# Shaping a nanobody against a PqqD family protein

Target, a PqqD family protein from Sphingobacteriaceae: MLNITSKIIRNSDKFLSSSLGNEIVMMNTTNGTYIGLNEVSSNIWNYLENERTVGEIIDLLLNDYDVSRENCEPQTVECLEKMEKQGIIVVL

Starting nanobody, numbered sequentially along the chain: EVQLQASGGGLVQAGGSLRLSCAASGRTFNLGGMAWFRQAPGKEREFVTAIYSGGGSTSYTDSVKGRFTISRDNAKNTVYLEMNSLKPEDTAVYYCATDLMEILRRPPEEEDMDYWGQGTQVTVSS

Modelled complex:
Amino acid sequence: MLNITSKIIRNSDKFLSSSLGNEIVMMNTTNGTYIGLNEVSSNIWNYLENERTVGEIIDLLLNDYDVSRENCEPQTVECLEKMEKQGIIVVL
Amino acid sequence: EVQLQASGGGLVQAGGSLRLSCAASGRTFNLGGMAWFRQAPGKEREFVTAIYSGGGSTSYTDSVKGRFTISRDNAKNTVYLEMNSLKPEDTAVYYCATDLMEILRRPPEEEDMDYWGQGTQVTVSS
């Protein structure tokens, strides 16, 4: 269960990634399936070049996008939970 | 929540055309790809086509390639499905679906979708 203080890192060993315009395309090296990250999810991945808390990710998104916290926070948490379920990120 | 509204279905003769629309509303900040699935009477829901948010790339199930075209208008958060050369086997309820991020397997699977529209009926008579 993610909260604002949860620490997030990439699970870089499981995926080969490449940029396609403003988006990232990933291949799962275990099963050969492809995953695409939309522009916003790609920015989250880029923020995770270094370890970040959920709160830091939200703050970065609020700085980079003209969006309210009320809309940003729940969608960011949902996105991160899906990323964790798919093995794209690891919660420490 | 994201809400999806599918429309544009109807009755058409074989060989005819229809254009379906899927409009997204609500929390649309981080929408991923959009996909169409269909369910014929007595059958499991199946993948039809998908369009990805970034590059406009698409995928189609084999039975519709060359006949169906998916497109989107990002300003309206709306996806269109142009269906041409319709066959009786295309008769189904057509559902649009979206995912919060483009974690879409190829082909996309039903389990990957986070939000679903209520569907629109397409009936193709012979």

All structures and outcomes here are computed rather than measured, with each change judged by how a model rates the predicted interface.

## The helical face and its borders

Q: What does Tyr115Glu do to the starting nanobody?

A: It is expected to hurt. Tyr115, in the binder's CDR3 loop, hydrogen-bonds to target Glu78. A glutamate would plausibly repel that partner, and the variant cannot be placed reliably. The starting design remains the incumbent, the best so far and the basis for each round until bettered.

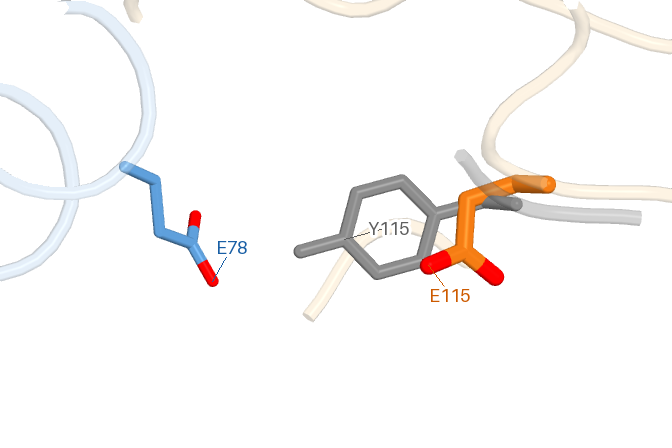
Tyr115Glu beside target Glu78, with the old side chain gray, the new one orange and target residues blue. In every panel, a dashed line is a polar contact in that particular model; only those that persist from model to model count as bonds in the text.

Q: How does Gly55Arg/Leu100Val/Arg105Phe fare?

A: Little difference is expected, so the incumbent stays. Val100 keeps leucine's backbone hydrogen bond to target Asn38 and its packing against Glu78, adding Lys82. Phe105 rests on target Tyr34, which arginine only grazed, while position 55 still has no lasting partner. Small losses elsewhere may offset the gains.

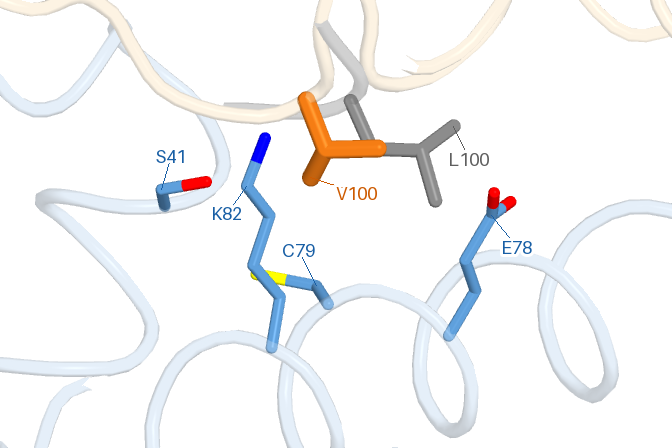
Leu100Val among target Ser41, Glu78, Cys79 and Lys82.

Q: What about Phe29Val/Leu31Ile, in CDR1?

A: This pair is expected to hurt. Phe29 lies against target Val40, Val67, Cys72 and Gln75, and the Leu31 backbone bonds to target Asn38. Valine may be too small for the ring's largely nonpolar site, but the variant's placement is uncertain and either change could be responsible.

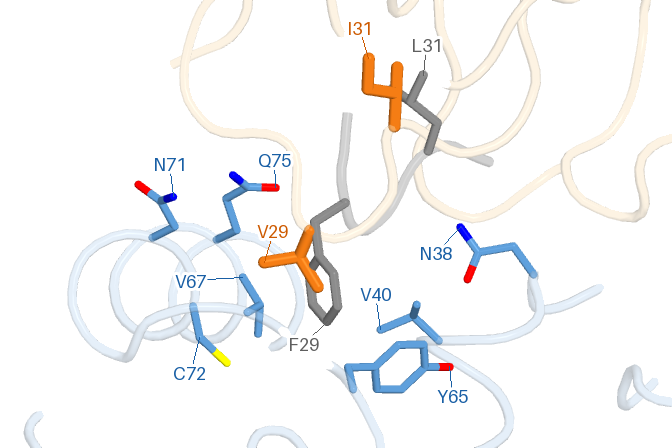
Phe29Val/Leu31Ile near target Asn38, Val40, Val67, Cys72 and Gln75.

Q: And Ser53Asn, in CDR2?

A: The prediction is that it hurts. Ser53 only brushes target Glu23 and Asn38, and with asparagine no clear binding arrangement emerges. Space may be tight, though such light contacts explain little.

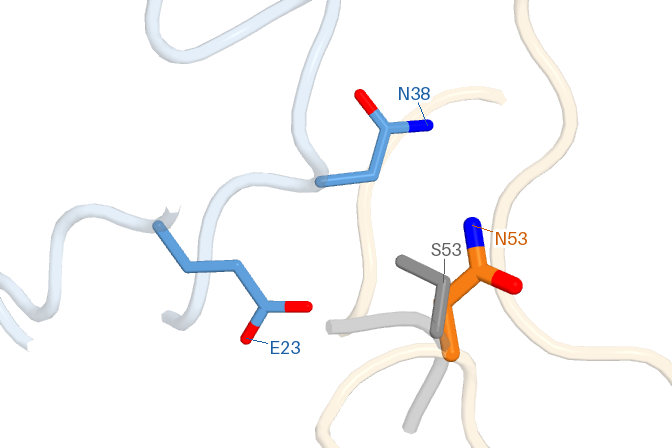
Ser53Asn beside target Glu23 and Asn38.

## CDR3 and the neighboring loops

Q: What follows from Leu100Gly/Met101Glu/Glu102Leu?

A: Together they are expected to hurt. In the incumbent, Leu100 meets target Glu78, Met101 sits among target Leu37, Lys82, Met83 and Ile88, and Glu102 pairs backbones with target Gly36. The variant has no dependable fit, perhaps because glycine loosens the loop and Glu101 brings charge to a mostly greasy patch.

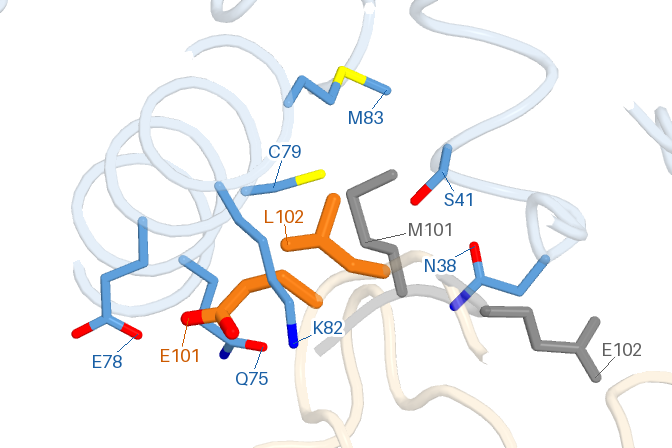
Met101Glu/Glu102Leu laid onto the incumbent's pose, near target Asn38, Glu78, Lys82 and Met83.

Q: How does Asn30Leu/Met101Leu compare?

A: It is expected to help and becomes the incumbent. Leu30 replaces asparagine's side-chain hydrogen bond to target Asn38 with a backbone one, and extends its packing from Val40 to Gln75 and Thr76. Leu101 keeps target Lys82 and Met83 but gives up Leu37 and Ile88. Better filling between the helices by Leu30 is a plausible cause, though the changes are not separated.

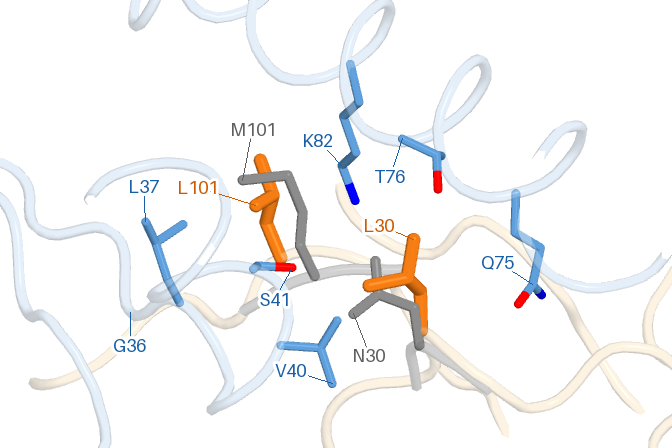
Asn30Leu/Met101Leu with target Leu37, Val40, Gln75, Thr76 and Lys82.

Q: What is the effect of Arg106Phe?

A: It looks neutral and is not kept. Neither side chain makes a stable contact with the target, which probably explains the indifference.

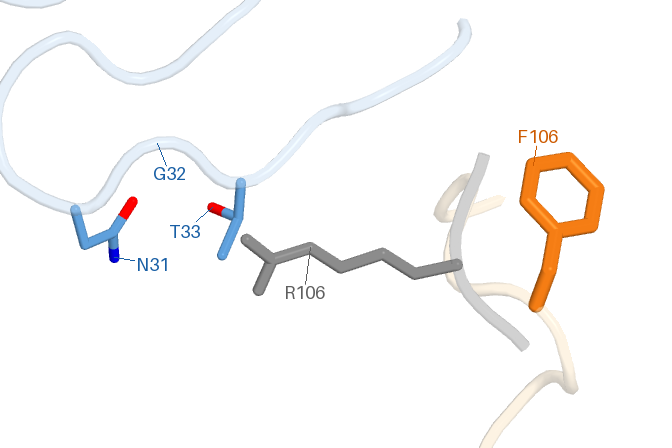
Arg106Phe with target Asn31, Gly32 and Thr33.

Q: Where does Ser53Pro/Asp114Asn lead?

A: These changes are expected to hurt. In this incumbent, Ser53 hydrogen-bonds to target Glu23, and Asp114 forms a salt bridge with target Lys82 despite lying near acidic Glu78. The changes remove the hydroxyl and the charge behind those bonds, which may be why the complex becomes ill-defined.

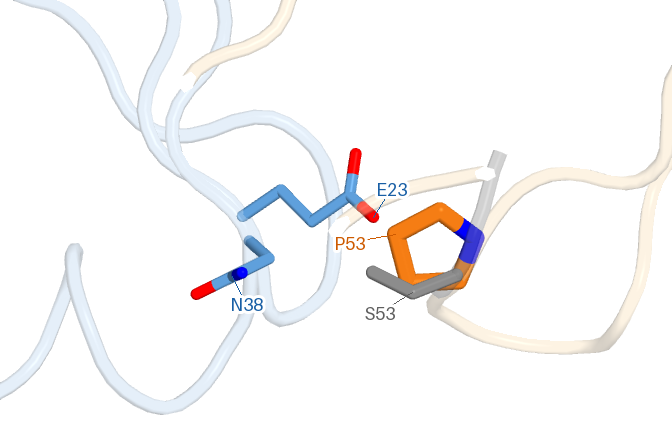
Ser53Pro beside target Glu23 and Asn38.

Q: What happens with Arg27Asn/Gly54Ile/Glu102Asp?

A: The trio is expected to help greatly and is carried forward. Asn27 leaves arginine's partner, target Pro74, to hydrogen-bond with the backbone of Asn71, while retaining Gln75. Ile54 lays a side chain against target Glu23 and Gly36, where glycine offered only a backbone bond to Glu23. The shorter Asp102 still pairs with target Gly36 but no longer holds its charge close to Glu23. Added packing and reduced repulsion may both contribute.

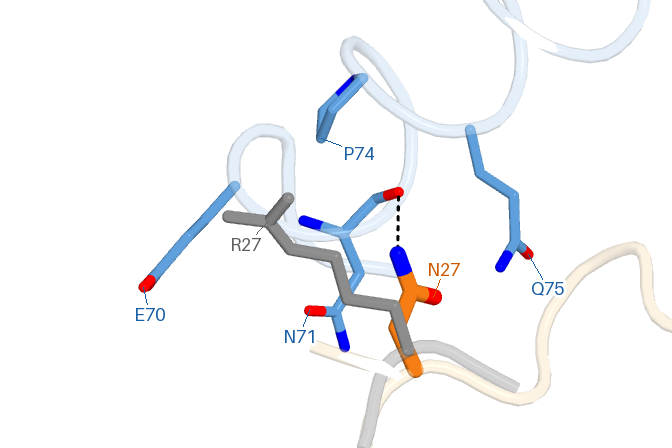
Arg27Asn near target Glu70, Asn71, Pro74 and Gln75.

Q: How about Asn27Asp/Leu30Gly/Ile103Val?

A: This round is expected to hurt badly. Glycine removes the side chain nestled among target Val40, Ser41, Gln75 and Thr76. Asp27 lacks the amide that could donate a hydrogen bond to target Asn71, and Val103 has less reach toward target Lys82 and Gln86. With no trustworthy structure for the variant, the blame cannot be divided.

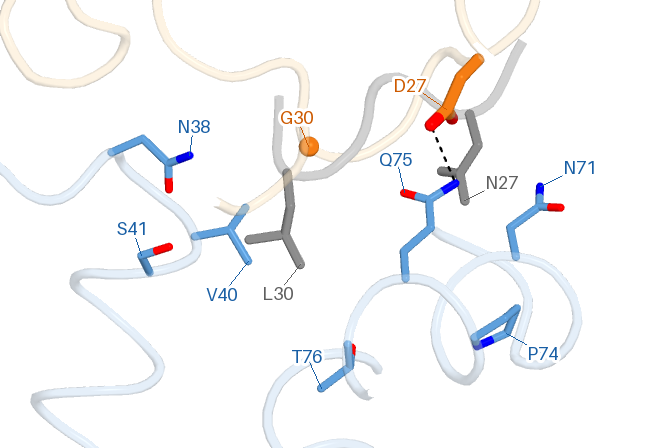
Asn27Asp/Leu30Gly near target Val40, Ser41, Asn71, Gln75 and Thr76.

## The strands and the adjoining helix

Q: What does Ile54Ser do?

A: It is expected to hurt. Isoleucine presses against target Glu23 and Gly36, whereas serine hardly reaches Glu23, and binder residues 100 to 102 also lose some packing. This lone change suggests that nonpolar bulk at 54 helps seat the binder on the strands.

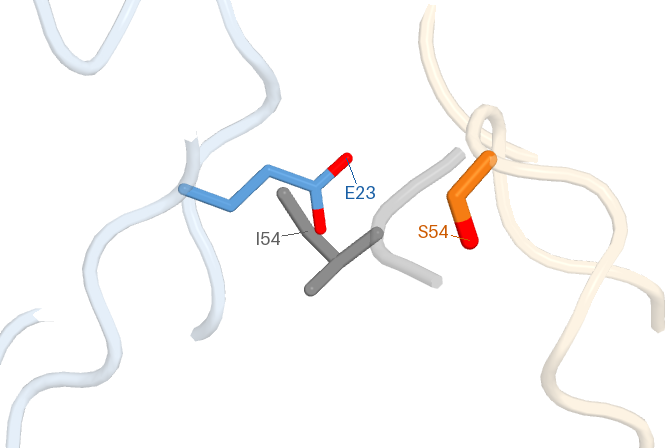
Ile54Ser beside target Glu23, with the old binder laid onto the new pose.

Q: What comes of Asn27Arg/Leu101Phe?

A: The model expects it to hurt considerably. Arg27 returns to target Pro74 and forfeits the bond to Asn71. Phe101 reaches target Leu37 and Ile88 but leaves Ile35, while binder Leu100 and Ile103 lose target Cys79 and Gln86, respectively. The ring may displace its neighbors, though arginine could matter as much.

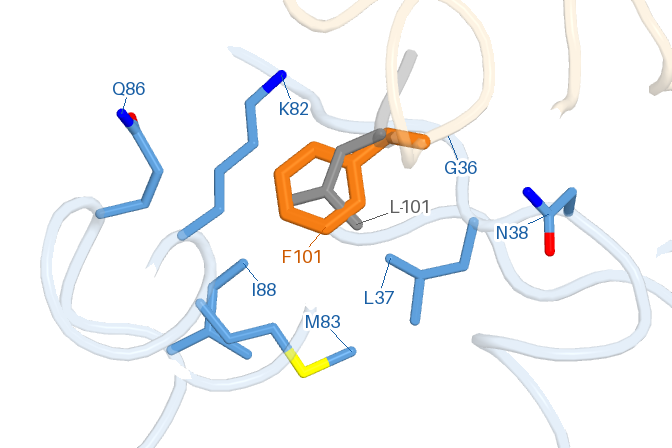
Leu101Phe among target Leu37, Lys82, Met83, Gln86 and Ile88.

Q: And Ile103Asn/Tyr115Gln?

A: These are expected to hurt a great deal. Asn103 touches target Ile35 and hydrogen-bonds to Gln86, replacing isoleucine's packing against Lys82 and Gln86. Gln115 drops tyrosine's bond to target Glu78, and binder Leu30 and Leu100 lose helix contacts. The new polar bond apparently cannot compensate.

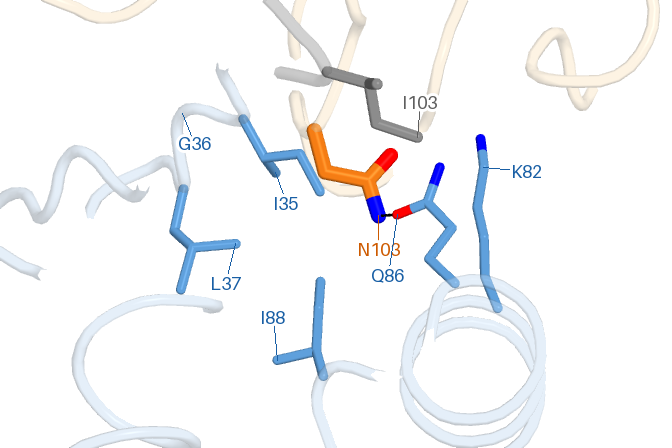
Ile103Asn near target Ile35, Lys82 and Gln86, with the old binder laid onto the new pose.

Q: How does Leu31Asn/Ile103Met turn out?

A: The pair is predicted to hurt. Asn31 preserves the backbone bond to target Asn38, and Met103 trades target Lys82 for Ile35 while keeping Gln86. Binder Leu30 and Leu100 again shed helix contacts, hinting at a less snug fit overall.

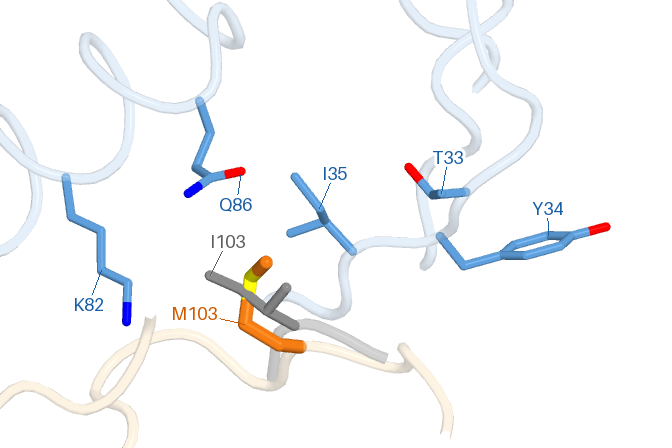
Ile103Met near target Tyr34, Ile35, Lys82 and Gln86.

Q: What results from Leu31Ile/Leu101Asn/Asp102Ser?

A: It is expected to hurt severely. Asn101 hydrogen-bonds with target Ser41 and Cys79 instead of lying against Ile35, Lys82 and Met83. Binder residues 31, 102 and 104 lose their backbone bonds to target Asn38, Gly36 and Tyr34, respectively, suggesting that CDR3 slips off the strand.

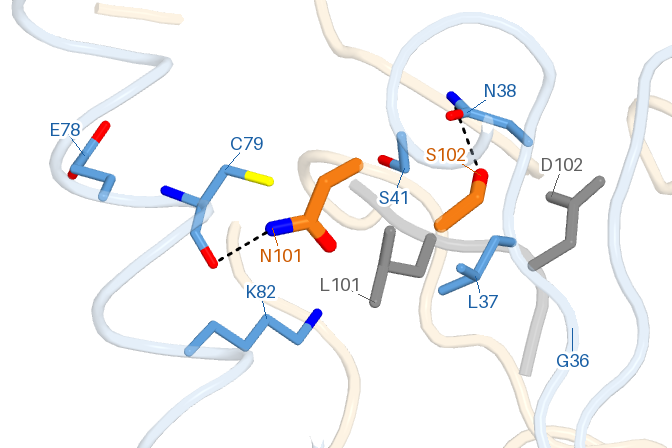
Leu101Asn/Asp102Ser near target Gly36, Asn38, Ser41 and Cys79, with the old binder laid onto the new pose.

## Around target Lys82 and Gly36

Q: What is the outcome of Asp99Ser?

A: It is expected to help, giving a new incumbent. Aspartate's salt bridge with target Lys82 gives way to a glancing touch, and binder Ser53 settles against target Asn38. The contacts do not readily explain the gain, although binder Asp114 may already satisfy the lysine's charge.

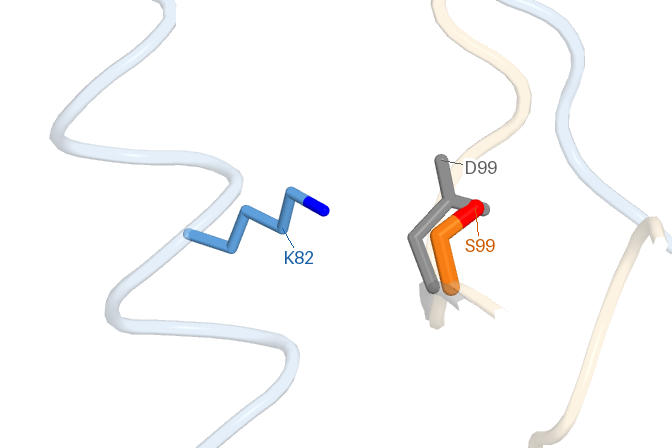
Asp99Ser beside target Lys82.

Q: What about Ser99Thr/Met113Phe?

A: The combination is expected to help, and both changes are kept. Thr99 turns serine's faint contact with target Lys82 into a hydrogen bond. Phe113 skims the same lysine, where methionine had no regular partner, and binder Leu101 gains target Gln86. Either change might steady the base of CDR3.

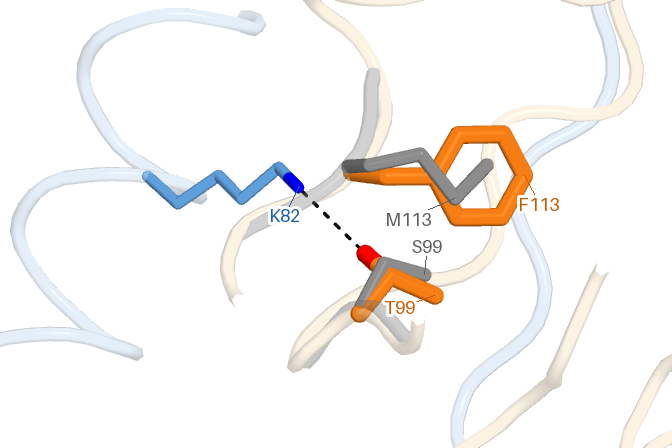
Ser99Thr/Met113Phe around target Lys82.

Q: How does Asp102Thr fare?

A: It is expected to hurt, so Asp102 stays. Both residues pair backbones with target Gly36 and rest against it. The cost may arise in CDR2, where Ser53 and Ile54 gain hydrogen bonds to target Glu23 but lose packing against target Asn38, Glu23 and Ile24.

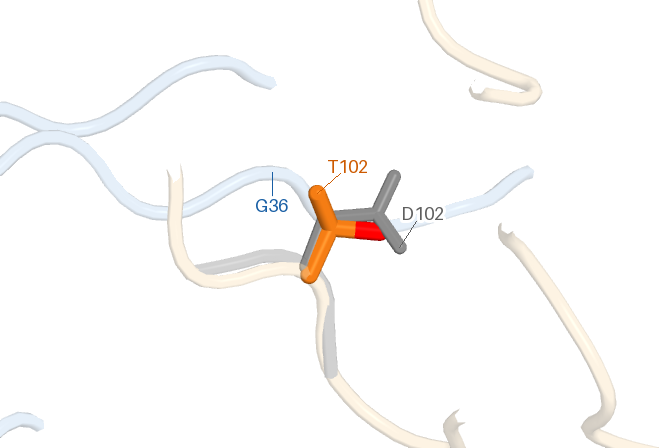
Asp102Thr beside target Gly36.

## The whole interface

The best design carries Arg27Asn/Asn30Leu/Gly54Ile/Asp99Thr/Met101Leu/Glu102Asp/Met113Phe. Its interface is confidently modelled and predicted to be far better than the starting one.

Its sequence: EVQLQASGGGLVQAGGSLRLSCAASGNTFLLGGMAWFRQAPGKEREFVTAIYSIGGSTSYTDSVKGRFTISRDNAKNTVYLEMNSLKPEDTAVYYCATTLLDILRRPPEEEDFDYWGQGTQVTVSS

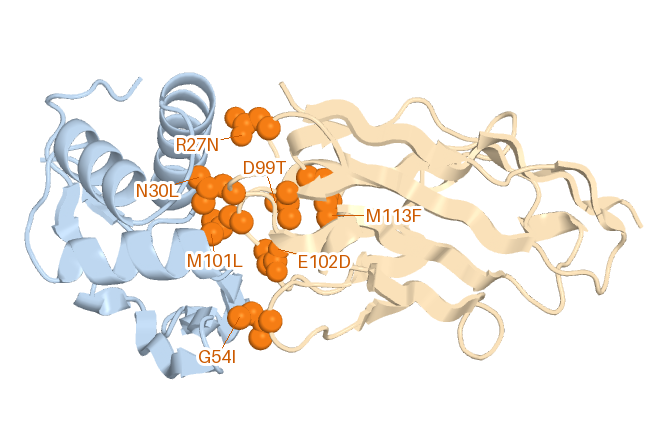
The final complex, target pale blue and binder pale orange, with side chains that differ from the start as orange spheres.

On the target's helices, the predictions favor nonpolar binder side chains: Phe29 and Leu30 around target Val40, Leu100 against Cys79, Leu101 against Met83 and Ile103 against Gln86. On the strands, they favor a bulky Ile54 and backbone pairing from binder Asp102 and Leu104 to target Gly36 and Tyr34.

The preferred polar contacts are Asn27 with target Asn71, the Leu31 backbone with target Asn38, and Tyr115 with target Glu78. Target Lys82 appears best served by acidic Asp114 and a small, neutral hydroxyl side chain at binder position 99.

Single changes argue against binder Asn53, Ser54, Thr102 and Glu115. Combined changes warn, less specifically, against shrinking 29 or 30, making 101 polar or aromatic, and replacing Leu31 or Ile103. In these predictions, an extra hydrogen bond is a poor trade when it comes with lost packing across neighboring residues.